The target was UPF0342 protein IV68_GL000114 from Weissella.

Target sequence: MVNIFDNVNAVATDLRETPQFKNLAEALKQVRANEEANTLFTNFQKAQYALNQAIQSGQEPEEAQMKEWQTIASDMEKFDELKRLMESEQALNQLLTQINNTITQPISELYAQK

Starting antibody Fv, numbered sequentially along each chain: VH: DVQLQESGPGLVKPSQSLSLTCSVTGYSITGFYLWNWIRQFPGNKLEWMGYIFYYGLTFYNPSLKNRVSITRDTSKNQFFLKLNSVTAEDTARYYCTRARGYADYWGQGTLVTVSA VL: DIVMTQSQKFMSTSVGDRVSITCKASQNIKDSLAWYQQKPGQSPKLLIYSASNRYTGVPDRFTGSGSGTDFTLTINNMKSEDLADYFCQQHKKIRPTFGAGTKLELK

Modelled complex:
């Protein structure tokens, strides 16, 4: 009987040792150490979430949502910590995509067989 | 100094797909701007086609009836336009832009002609 | 959609004149209006954003005014290099819309 989750848990443990995870952890620490940057990041996450919900539902975002996002985004560029955080999140997301592609490759191979 | 440059085939046959690349220097496309495609028809009419946000979120002009897709490659600092099922009415000069509501940087534009 | 109307397709002028180009929005856009200049063979260039803010490097003879639905681009002491097409664009909504343009010509 195969228990796939033993290996999944091992991957999760190894993830903590990757440069991508460590860089994200450091970037978050730097943002949290700056109260202004941390408040702005929290507000940005809320604004981005609202825009994403509107777009995924097929609605045009409200004027206020777009204006809020633009203002927060402009203010975030003032902080190097926030720019580094965004870069670190993107690097980690790329790693997660590579892991997912590796895990799902056998499924892709099944559909490619004739 | 921020620069945008469009590239791609200048001639496309009807019913095929139009594919363009915007190469960006002097600023990361992962920054906090809208990265847009805008086209200009004969007669000078400007039409917004769509944008891609940071994190890859996209929004398209509904008038293009889902024919358009915008993607990016952050490692090359490029974003791309694909327009499917083109007709002669898609003949235009295509621009990529950086915007925050208003477009402060424009590429030089590339003419795409759709003809048999 | 917010429709942007530039009622004058062509305007004749002379060097040294004061020129006013108008733009109307189909609904209230407060000050969310940009102006672009496009010379033959070139891409549009941003002149004015948020109705009245000159973009970096734009000469002070270009002024933007208006709010709500009625907007004006004014060129004081018109120069020969100012002969171009001028477009307005609303940036109130996420989906931008443009006016049809006004071509500035010599008399």
């Amino acid at each position: 009987m195969v228990n796939i989750f033993d290996n999944v848990n091992a991957v999760a443990t190894d993830l903590r040792e990757t440069p991508q995870f460590k860089n994200l952890a450091e970037a978050l620490k730097q943002v949290r150490a700056n109260e202004e940057a941390n408040t702005l990041f929290t507000n940005f996450q809320k604004a981005q979430y609202a825009l994403n919900q509107a777009i995924q539902s097929g609605q045009e975002p409200e004027e206020a949502q777009m204006k809020e996002w633009q203002t927060i985004a402009s203010d975030m560029e003032k902080f190097d910590e926030l720019k580094r955080l965004m870069e670190s999140e993107q690097a980690l997301n790329q790693l997660l995509t590579q892991i997912n592609n590796t895990i799902t490759q056998p499924i892709s191979e099944l559909y490619a067989q004739k | 100094d921020v620069q945008l440059q469009e590239s791609g085939p200048g001639l496309v046959k009807p019913s095929q797909s139009l594919s363009l690349t915007c190469s960006v220097t002097g600023y990361s496309i992962t920054g906090f701007y809208l990265w847009n495609w805008i086209r200009q028809f004969p007669g000078n009419k400007l039409e917004w086609m769509g944008y891609i946000f940071y994190y890859g979120l996209t929004f398209y002009n509904p008038s293009l009836k889902n024919r358009v897709s915008i993607t990016r490659d952050t490692s090359k600092n490029q974003f791309f336009l694909k327009l499917n099922s083109v007709t002669a009415e898609d003949t235009a000069r295509y621009y990529c832009t950086r915007a925050r509501g208003y477009a402060d940087y424009w590429g030089q534009g590339t003419l795409v002609t759709v003809s048999a | 959609d917010i429709v942007m109307t530039q009622s004058q397709k062509f305007m004749s002028t002379s060097v040294g004149d004061r020129v006013s180009i108008t733009c109307k929005a189909s609904q209230n856009i407060k000050d969310s209006l940009a102006w672009y200049q496009q010379k033959p063979g070139q891409s549009p260039k941003l002149l004015i954003y948020s109705a009245s803010n000159r973009y970096t490097g734009v000469p002070d003879r270009f002024t933007g005014s208006g709010s709500g639905t009625d907007f004006t681009l004014t060129i004081n002491n018109m120069k020969s290099e100012d002969l171009a097409d001028y477009f307005c664009q609303q940036h109130k909504k996420i989906r931008p819309t443009f006016g049809a343009g006004t071509k500035l010509e010599l008399k």

All structures and binding outcomes below were predicted computationally, and none was measured in an assay.

When heavy-chain L57V and F59Y were modeled with light-chain I94P, the complex was stabilized. In CDR-H2, the shorter heavy-chain V57 kept target N52 but lost I55, which heavy-chain Y59 picked up while still packing on the target loop at E60 and P61. Light-chain P94 in CDR-L3 traded target E60 for E63 and retained P61 and M66. Heavy-chain Y54 also gained a hydrogen bond to target E89. Proline may have stiffened its loop, although no change was isolated. This mutant became the parent.

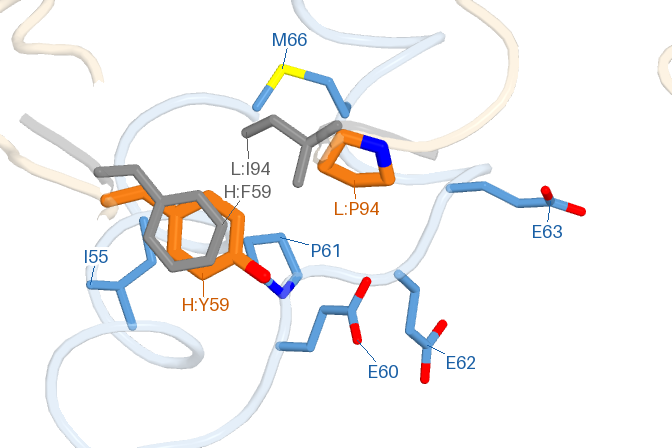
Light-chain I94P and heavy-chain F59Y near target I55, E60, P61 and M66, with old side chains gray, new ones orange and target residues blue. In every panel, a dashed line is a polar contact in that particular model; the text counts only contacts that most of the models share.

Assessed next were heavy-chain Y27F, T30N and Y54I with light-chain P94T; the mutant was predicted to underperform the parent by far. It gave no reliable binding pose. In the parent, heavy-chain Y27 and Y54 hydrogen-bonded to target E77 and E89, respectively, through hydroxyls that phenylalanine and isoleucine lack. Heavy-chain T30 had rested against target Q90. The parent was kept.

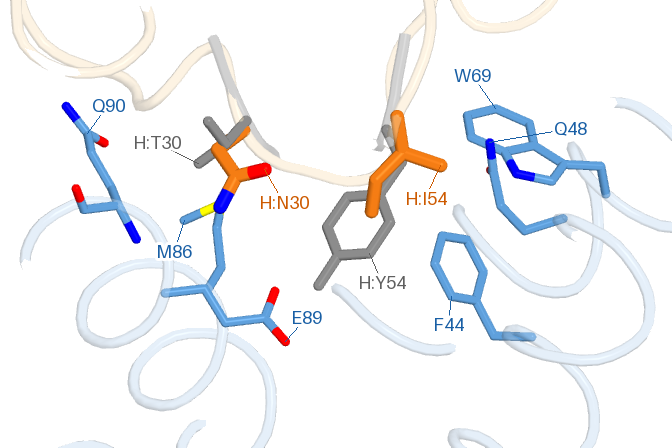
Heavy-chain Y54I and T30N, overlaid on the parent's pose, near target F44, Q48, E89 and Q90.

Heavy-chain T58A, R100I and A103F with light-chain P94F sharply lowered predicted binding. The model could not place this mutant with confidence. Heavy-chain R100 in CDR-H3 had formed a salt bridge with target E77, which isoleucine cannot do, while heavy-chain T58 and A103 had made little or no contact. Two new phenylalanines also added bulk, so the cause remained unresolved.

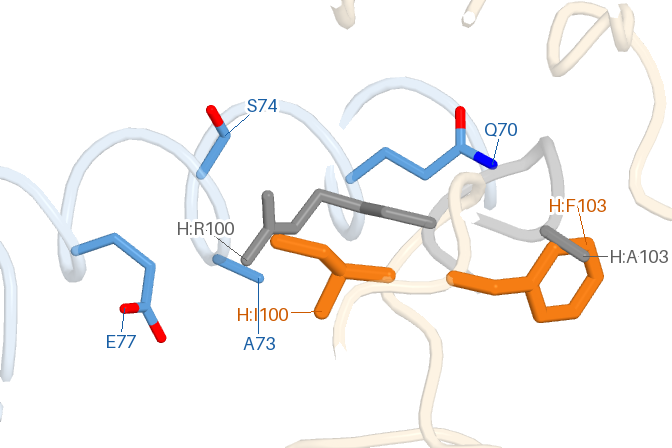
Heavy-chain R100I and A103F near target Q70, A73, S74 and E77.

The mutant with heavy-chain Y27F and R100N and light-chain P94Q was probably a much worse binder. No dependable pose emerged. It removed both the hydroxyl and the positive charge that had engaged target E77, with no evident compensation, and put a flexible polar side chain where proline had met target P61 and M66.

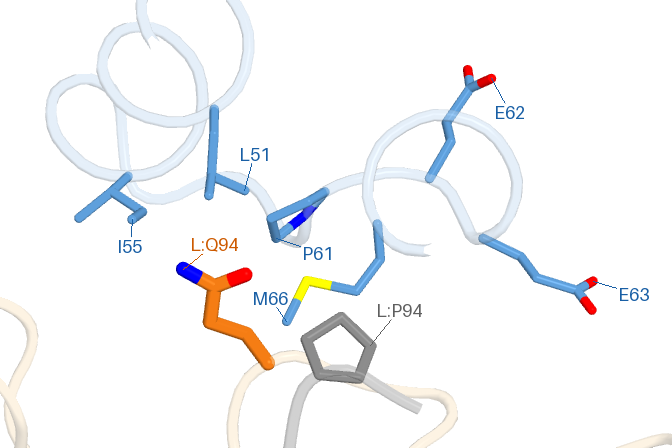
Light-chain P94Q near target P61, E63 and M66.

Modeling heavy-chain R100I and G101F with light-chain K93R strongly destabilized the complex. In the parent, heavy-chain G101 only grazed target Q70, and light-chain K93 lay against target E63. The changes made CDR-H3 more hydrophobic, but without a credible pose its new contacts could not be read.

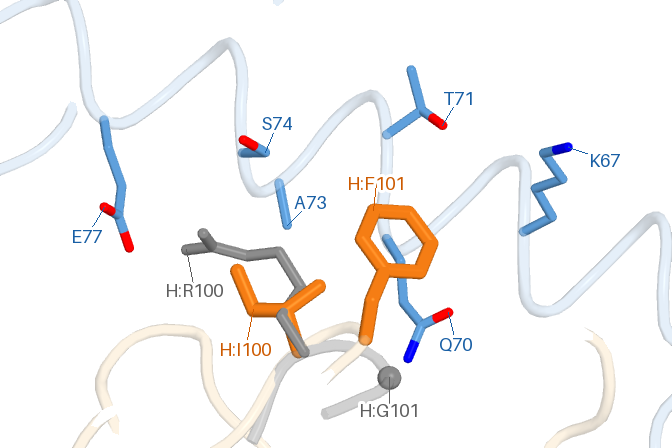
Heavy-chain R100I and G101F near target K67, Q70, S74 and E77.

In the next assessment, heavy-chain Y54H and R100I with light-chain K93R fell far short of the parent in predicted binding. Placement was again uncertain. Heavy-chain Y54 had packed on target F44 and Q48 and bonded to E89, a reach that the shorter histidine might not match. This mutant shared its other two changes with the preceding one, but neither had been tested alone.

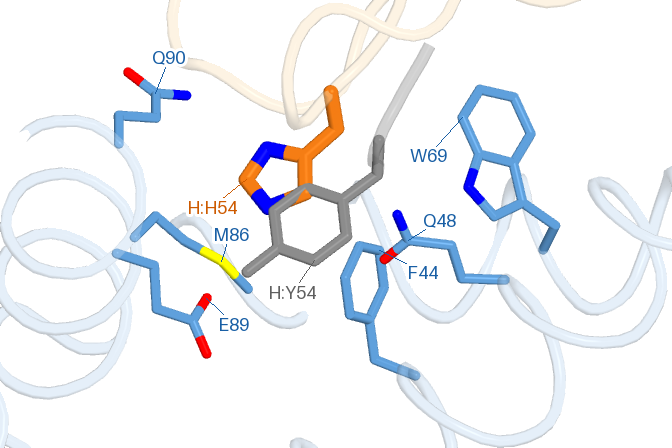
Heavy-chain Y54H near target F44, Q48 and E89.

Here heavy-chain Y54H, R100I and G101F with light-chain S32E greatly raised predicted binding. The pose shifted. Heavy-chain F101 lay across target K67, Q70, T71 and S74, filling helical surface that glycine had left open. Heavy-chain I100 gave up the salt bridge but packed on target Q70, A73 and S74, with a backbone hydrogen bond to Q70. Light-chain E32 in CDR-L1 formed a salt bridge with target K67, where serine had made no steady contact. Heavy-chain H54 kept its packing on target F44 and Q48 but lost the tyrosine's hydrogen bonds.

In CDR-H1, heavy-chain Y33 replaced Y27 as the hydrogen-bond partner of target E77, heavy-chain F32 gained target W69, and heavy-chain S28 reached target Q90. All three heavy-chain changes had appeared in poorly predicted mutants, so their benefit seemed to depend on the combination, possibly on including light-chain S32E or omitting K93R. This mutant became the parent.

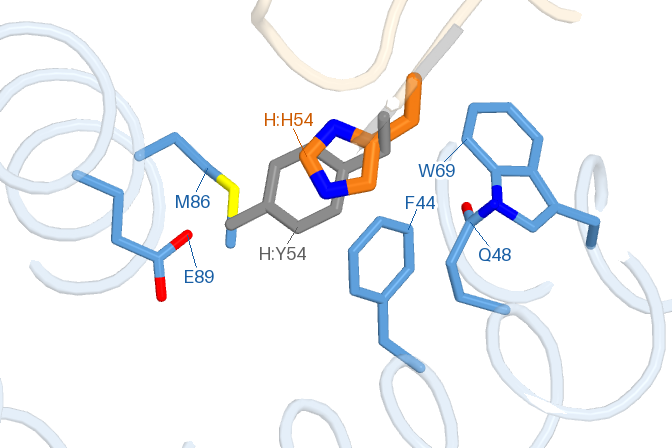
Heavy-chain Y54H near target F44, Q48, W69 and E89.

Heavy-chain Y55T and F101L with light-chain P94W probably made a far weaker binder. Heavy-chain L101 retained target Q70 and S74 but lost K67 and T71, and heavy-chain T55 only brushed target Q48, where tyrosine had packed. Light-chain W94 reached no more of the target than proline had. Heavy-chain H54 and Y59 lost target Q48 and E60, respectively, suggesting a generally looser fit.

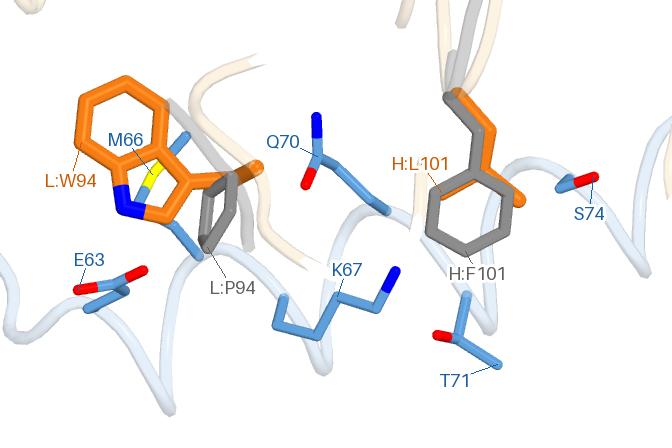
Light-chain P94W and heavy-chain F101L near target E63, M66, K67 and Q70.

When heavy-chain Y51F, R98G, I100Y and F101L were modeled, the complex was destabilized. Heavy-chain F51 still met target M66, and heavy-chain R98 had had little contact to lose. Heavy-chain Y100 added a hydrogen bond to target E77, but L101 beside it lost target T71 and S74, and heavy-chain F32 lost target A73 and M76. The new polar contact apparently did not offset the lost packing.

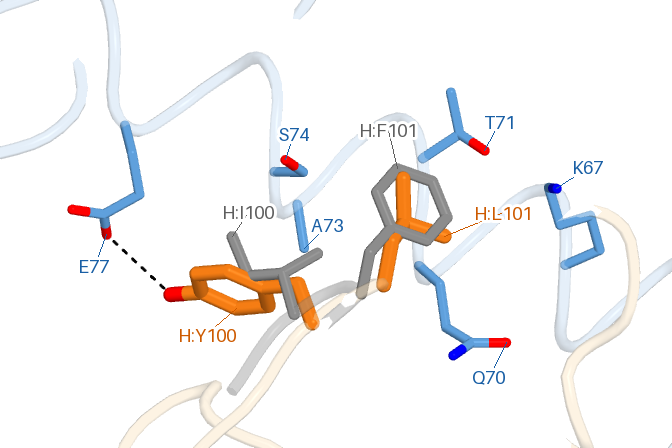
Heavy-chain I100Y and F101L near target Q70, T71, S74 and E77.

Heavy-chain S28H and L34V with light-chain K93R and P94Y were predicted to perform far below the parent. No pose could be trusted. Heavy-chain S28 had hydrogen-bonded to target Q90, heavy-chain L34 had packed on target W69 and Q70, and light-chain K93 had paired with target E63. Valine may have been too short or tyrosine too bulky, but these effects were not separable.

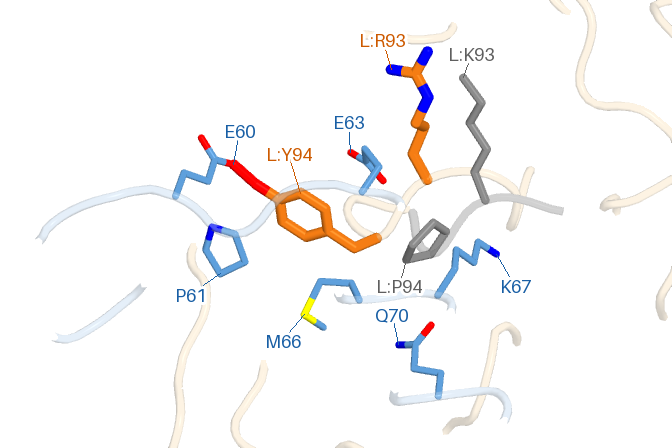
Light-chain P94Y and K93R near target E60, P61, E63 and M66.

Heavy-chain F32Y and Y55R with light-chain P94R reduced predicted binding steeply. Heavy-chain F32 had occupied a largely hydrophobic patch formed by target F44, W69, A73, M76 and M86, with E77 alongside. The pose moved, and the tyrosine lost target A73, M76 and E77 while gaining Q48, perhaps because its hydroxyl was difficult to bury. Heavy-chain R55 moved from target Q48 to N52, and light-chain R94 made a backbone hydrogen bond to target E63 but no salt bridge.

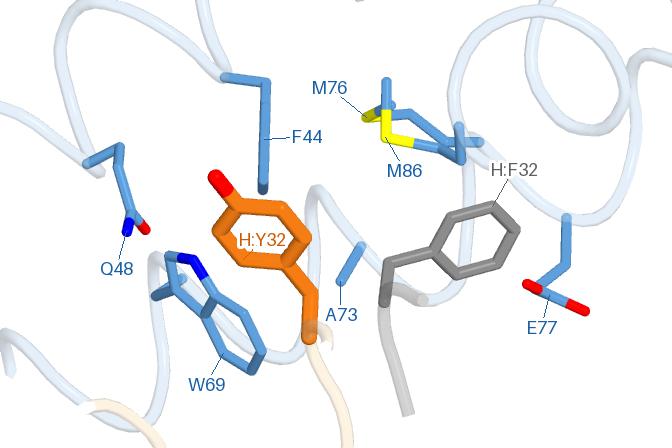
Heavy-chain F32Y near target F44, W69, A73, M76 and M86.

The mutant carrying heavy-chain H54Y, I100R and F101L and light-chain K93R was probably a worse binder. Heavy-chain R100 restored the salt bridge to target E77, and light-chain R93 kept the one to E63. However, heavy-chain Y54 lost target F44, heavy-chain L101 lost target T71, and heavy-chain F32 lost target A73, M76 and E77. A long side chain at heavy-chain position 100 may have competed with F32 for this surface, as the earlier tyrosine also suggested.

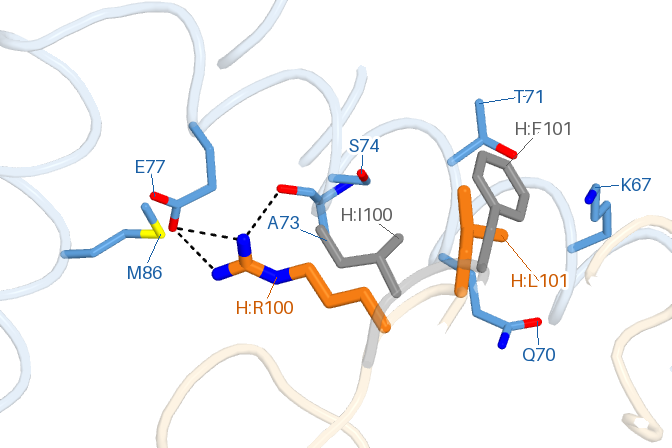
Heavy-chain I100R and F101L near target Q70, A73, S74 and E77.

With heavy-chain F32P, L34P, Y51F and Y55H, the modeled complex was severely destabilized. The antibody found no convincing position. The prolines replaced both CDR-H1 side chains that packed on target W69 and could also have distorted the loop. The other two changes altered rings that had met target M66 and Q48.

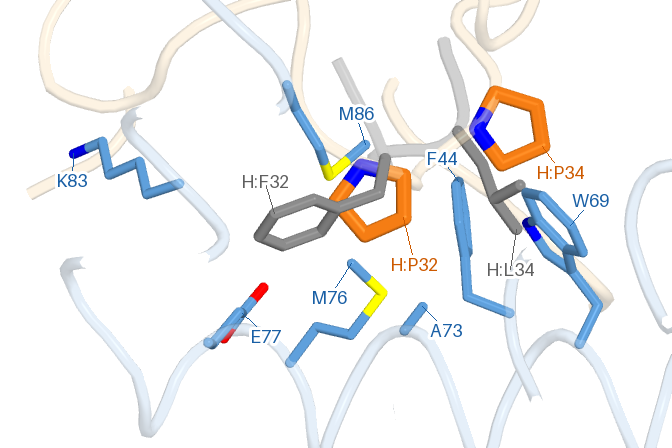
Heavy-chain F32P and L34P near target F44, W69, M76 and M86.

On assessment, heavy-chain S28E, L34I and F53Y underperformed the parent in predicted binding. Heavy-chain E28 added a hydrogen bond to target Q94, and heavy-chain I34 added target M66. Heavy-chain Y53 kept target L51 and M66 but lost W69, while heavy-chain F32 and H54 lost target M76 and F44, respectively. Hydrophobic packing thus seemed to matter more than a peripheral hydrogen bond.

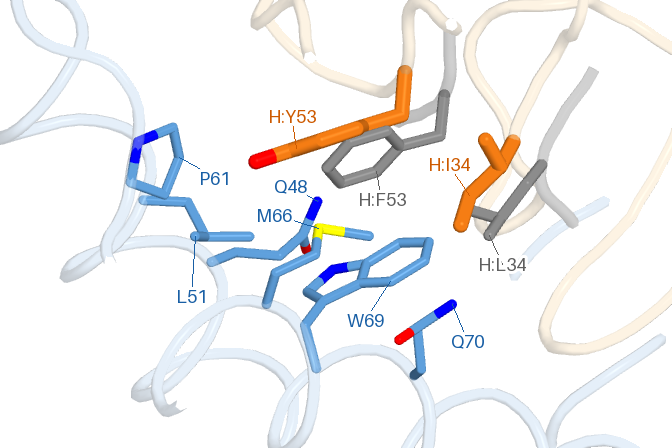
Heavy-chain F53Y and L34I near target L51, M66, W69 and Q70.

Here heavy-chain Y55F and D104L with light-chain R95Y greatly lowered predicted binding. The pose was unreliable. Heavy-chain Y55F kept the ring that had met target Q48, and heavy-chain D104L removed a negative charge near target E77, but light-chain R95Y eliminated a salt bridge to target E60. That loss, or a disturbance of the CDR3 loops, may have outweighed any relief of repulsion.

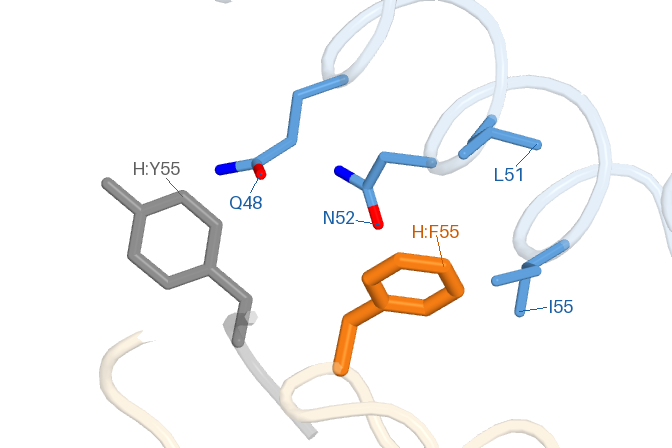
Heavy-chain Y55F near target Q48, L51, N52 and I55.

Heavy-chain L34I, F53W and Y60D gave what was probably a much poorer binder. Heavy-chain W53 retained target L51, M66 and W69, heavy-chain I34 again added target M66, and heavy-chain H54 gained a hydrogen bond to target Q48. Heavy-chain D60 lost only a marginal contact with target E60, though it may have introduced repulsion. The contacts did not explain so large a drop.

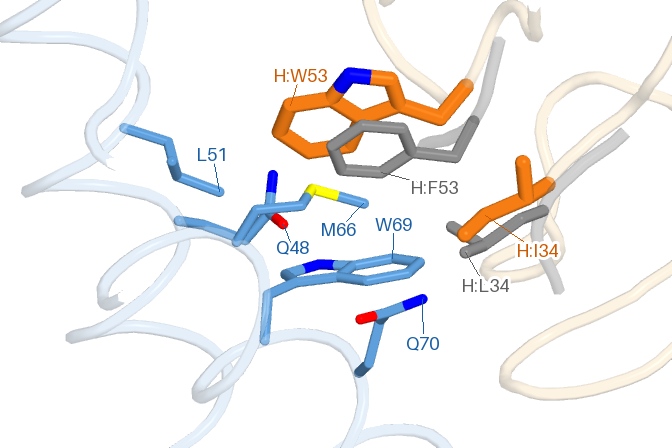
Heavy-chain F53W and L34I near target L51, M66 and W69.

When heavy-chain H54Y, I100R and F101G were modeled, the complex was strongly destabilized. These reversions restored the bonds from heavy-chain Y54 to target E89 and from heavy-chain R100 and Y27 to target E77. Glycine left the surface around target Q70 nearly bare, however, and heavy-chain F32 lost target W69. Because light-chain E32 remained, it evidently could not deliver the earlier gain without the heavy-chain changes.

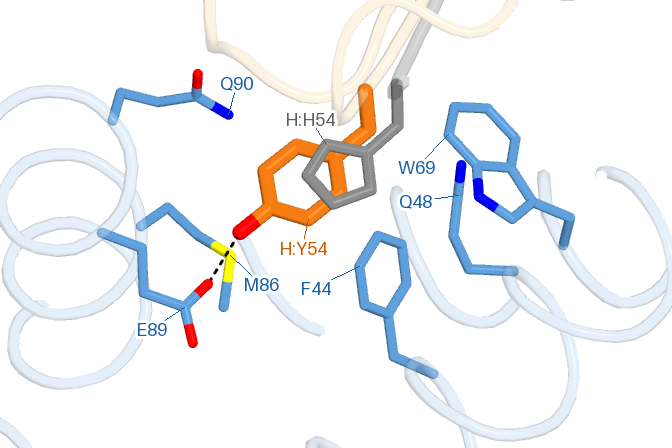
Heavy-chain H54Y near target F44, Q48, M86 and E89.

Heavy-chain S28I, F32N and F53T with light-chain P94L were predicted to bind far less well than the parent. No well-defined pose was obtained. Small polar residues replaced both phenylalanines that packed on target W69, plausibly stripping the interface of its hydrophobic center, and isoleucine could not supply the serine's hydroxyl to target Q90.

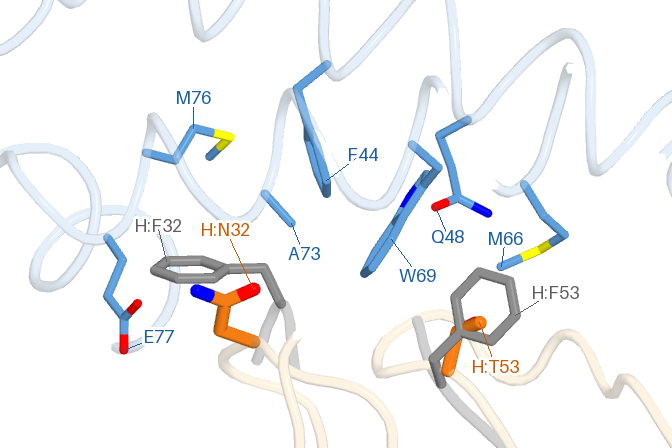
Heavy-chain F32N and F53T, overlaid on the parent's pose, near target F44, M66, W69 and M76.

The best design was therefore the parent carrying heavy-chain Y54H, L57V, F59Y, R100I and G101F and light-chain S32E and I94P. It was predicted to bind far better than the starting antibody, with moderate confidence in its interface.

Final sequence: VH: DVQLQESGPGLVKPSQSLSLTCSVTGYSITGFYLWNWIRQFPGNKLEWMGYIFHYGVTYYNPSLKNRVSITRDTSKNQFFLKLNSVTAEDTARYYCTRAIFYADYWGQGTLVTVSA VL: DIVMTQSQKFMSTSVGDRVSITCKASQNIKDELAWYQQKPGQSPKLLIYSASNRYTGVPDRFTGSGSGTDFTLTINNMKSEDLADYFCQQHKKPRPTFGAGTKLELK

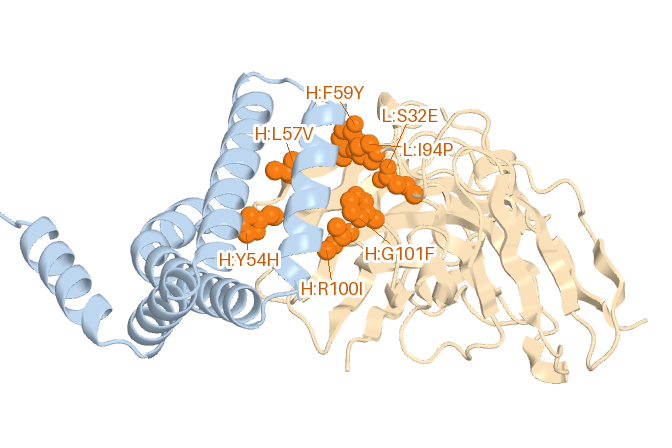
The whole final complex, with the target pale blue, the binder pale orange and side chains that differ from the start shown as orange spheres.

Overall, the predictions favored close hydrophobic packing on the target's helices. Phenylalanine suited heavy-chain position 32, against target F44, W69, A73, M76 and M86, and position 53, against target L51, M66 and W69, supported by heavy-chain L34 and H54. The surface from target K67 to S74 favored a compact hydrophobe at heavy-chain position 100 and an aromatic ring at 101. Heavy-chain Y59 and light-chain P94 covered the region from target E60 to M66. Around this center, the favored design matched charges, pairing light-chain E32, K93 and R95 with target K67, E63 and E60, and offered hydroxyls from heavy-chain Y33 and S28 to target E77 and Q90.

The predictions disfavored mutants that made the central phenylalanines more polar, shrank heavy-chain F101, replaced light-chain P94, or gained polar bonds at the expense of packing. Because every mutant carried several changes, these preferences were inferred from combinations and may not hold for each residue alone.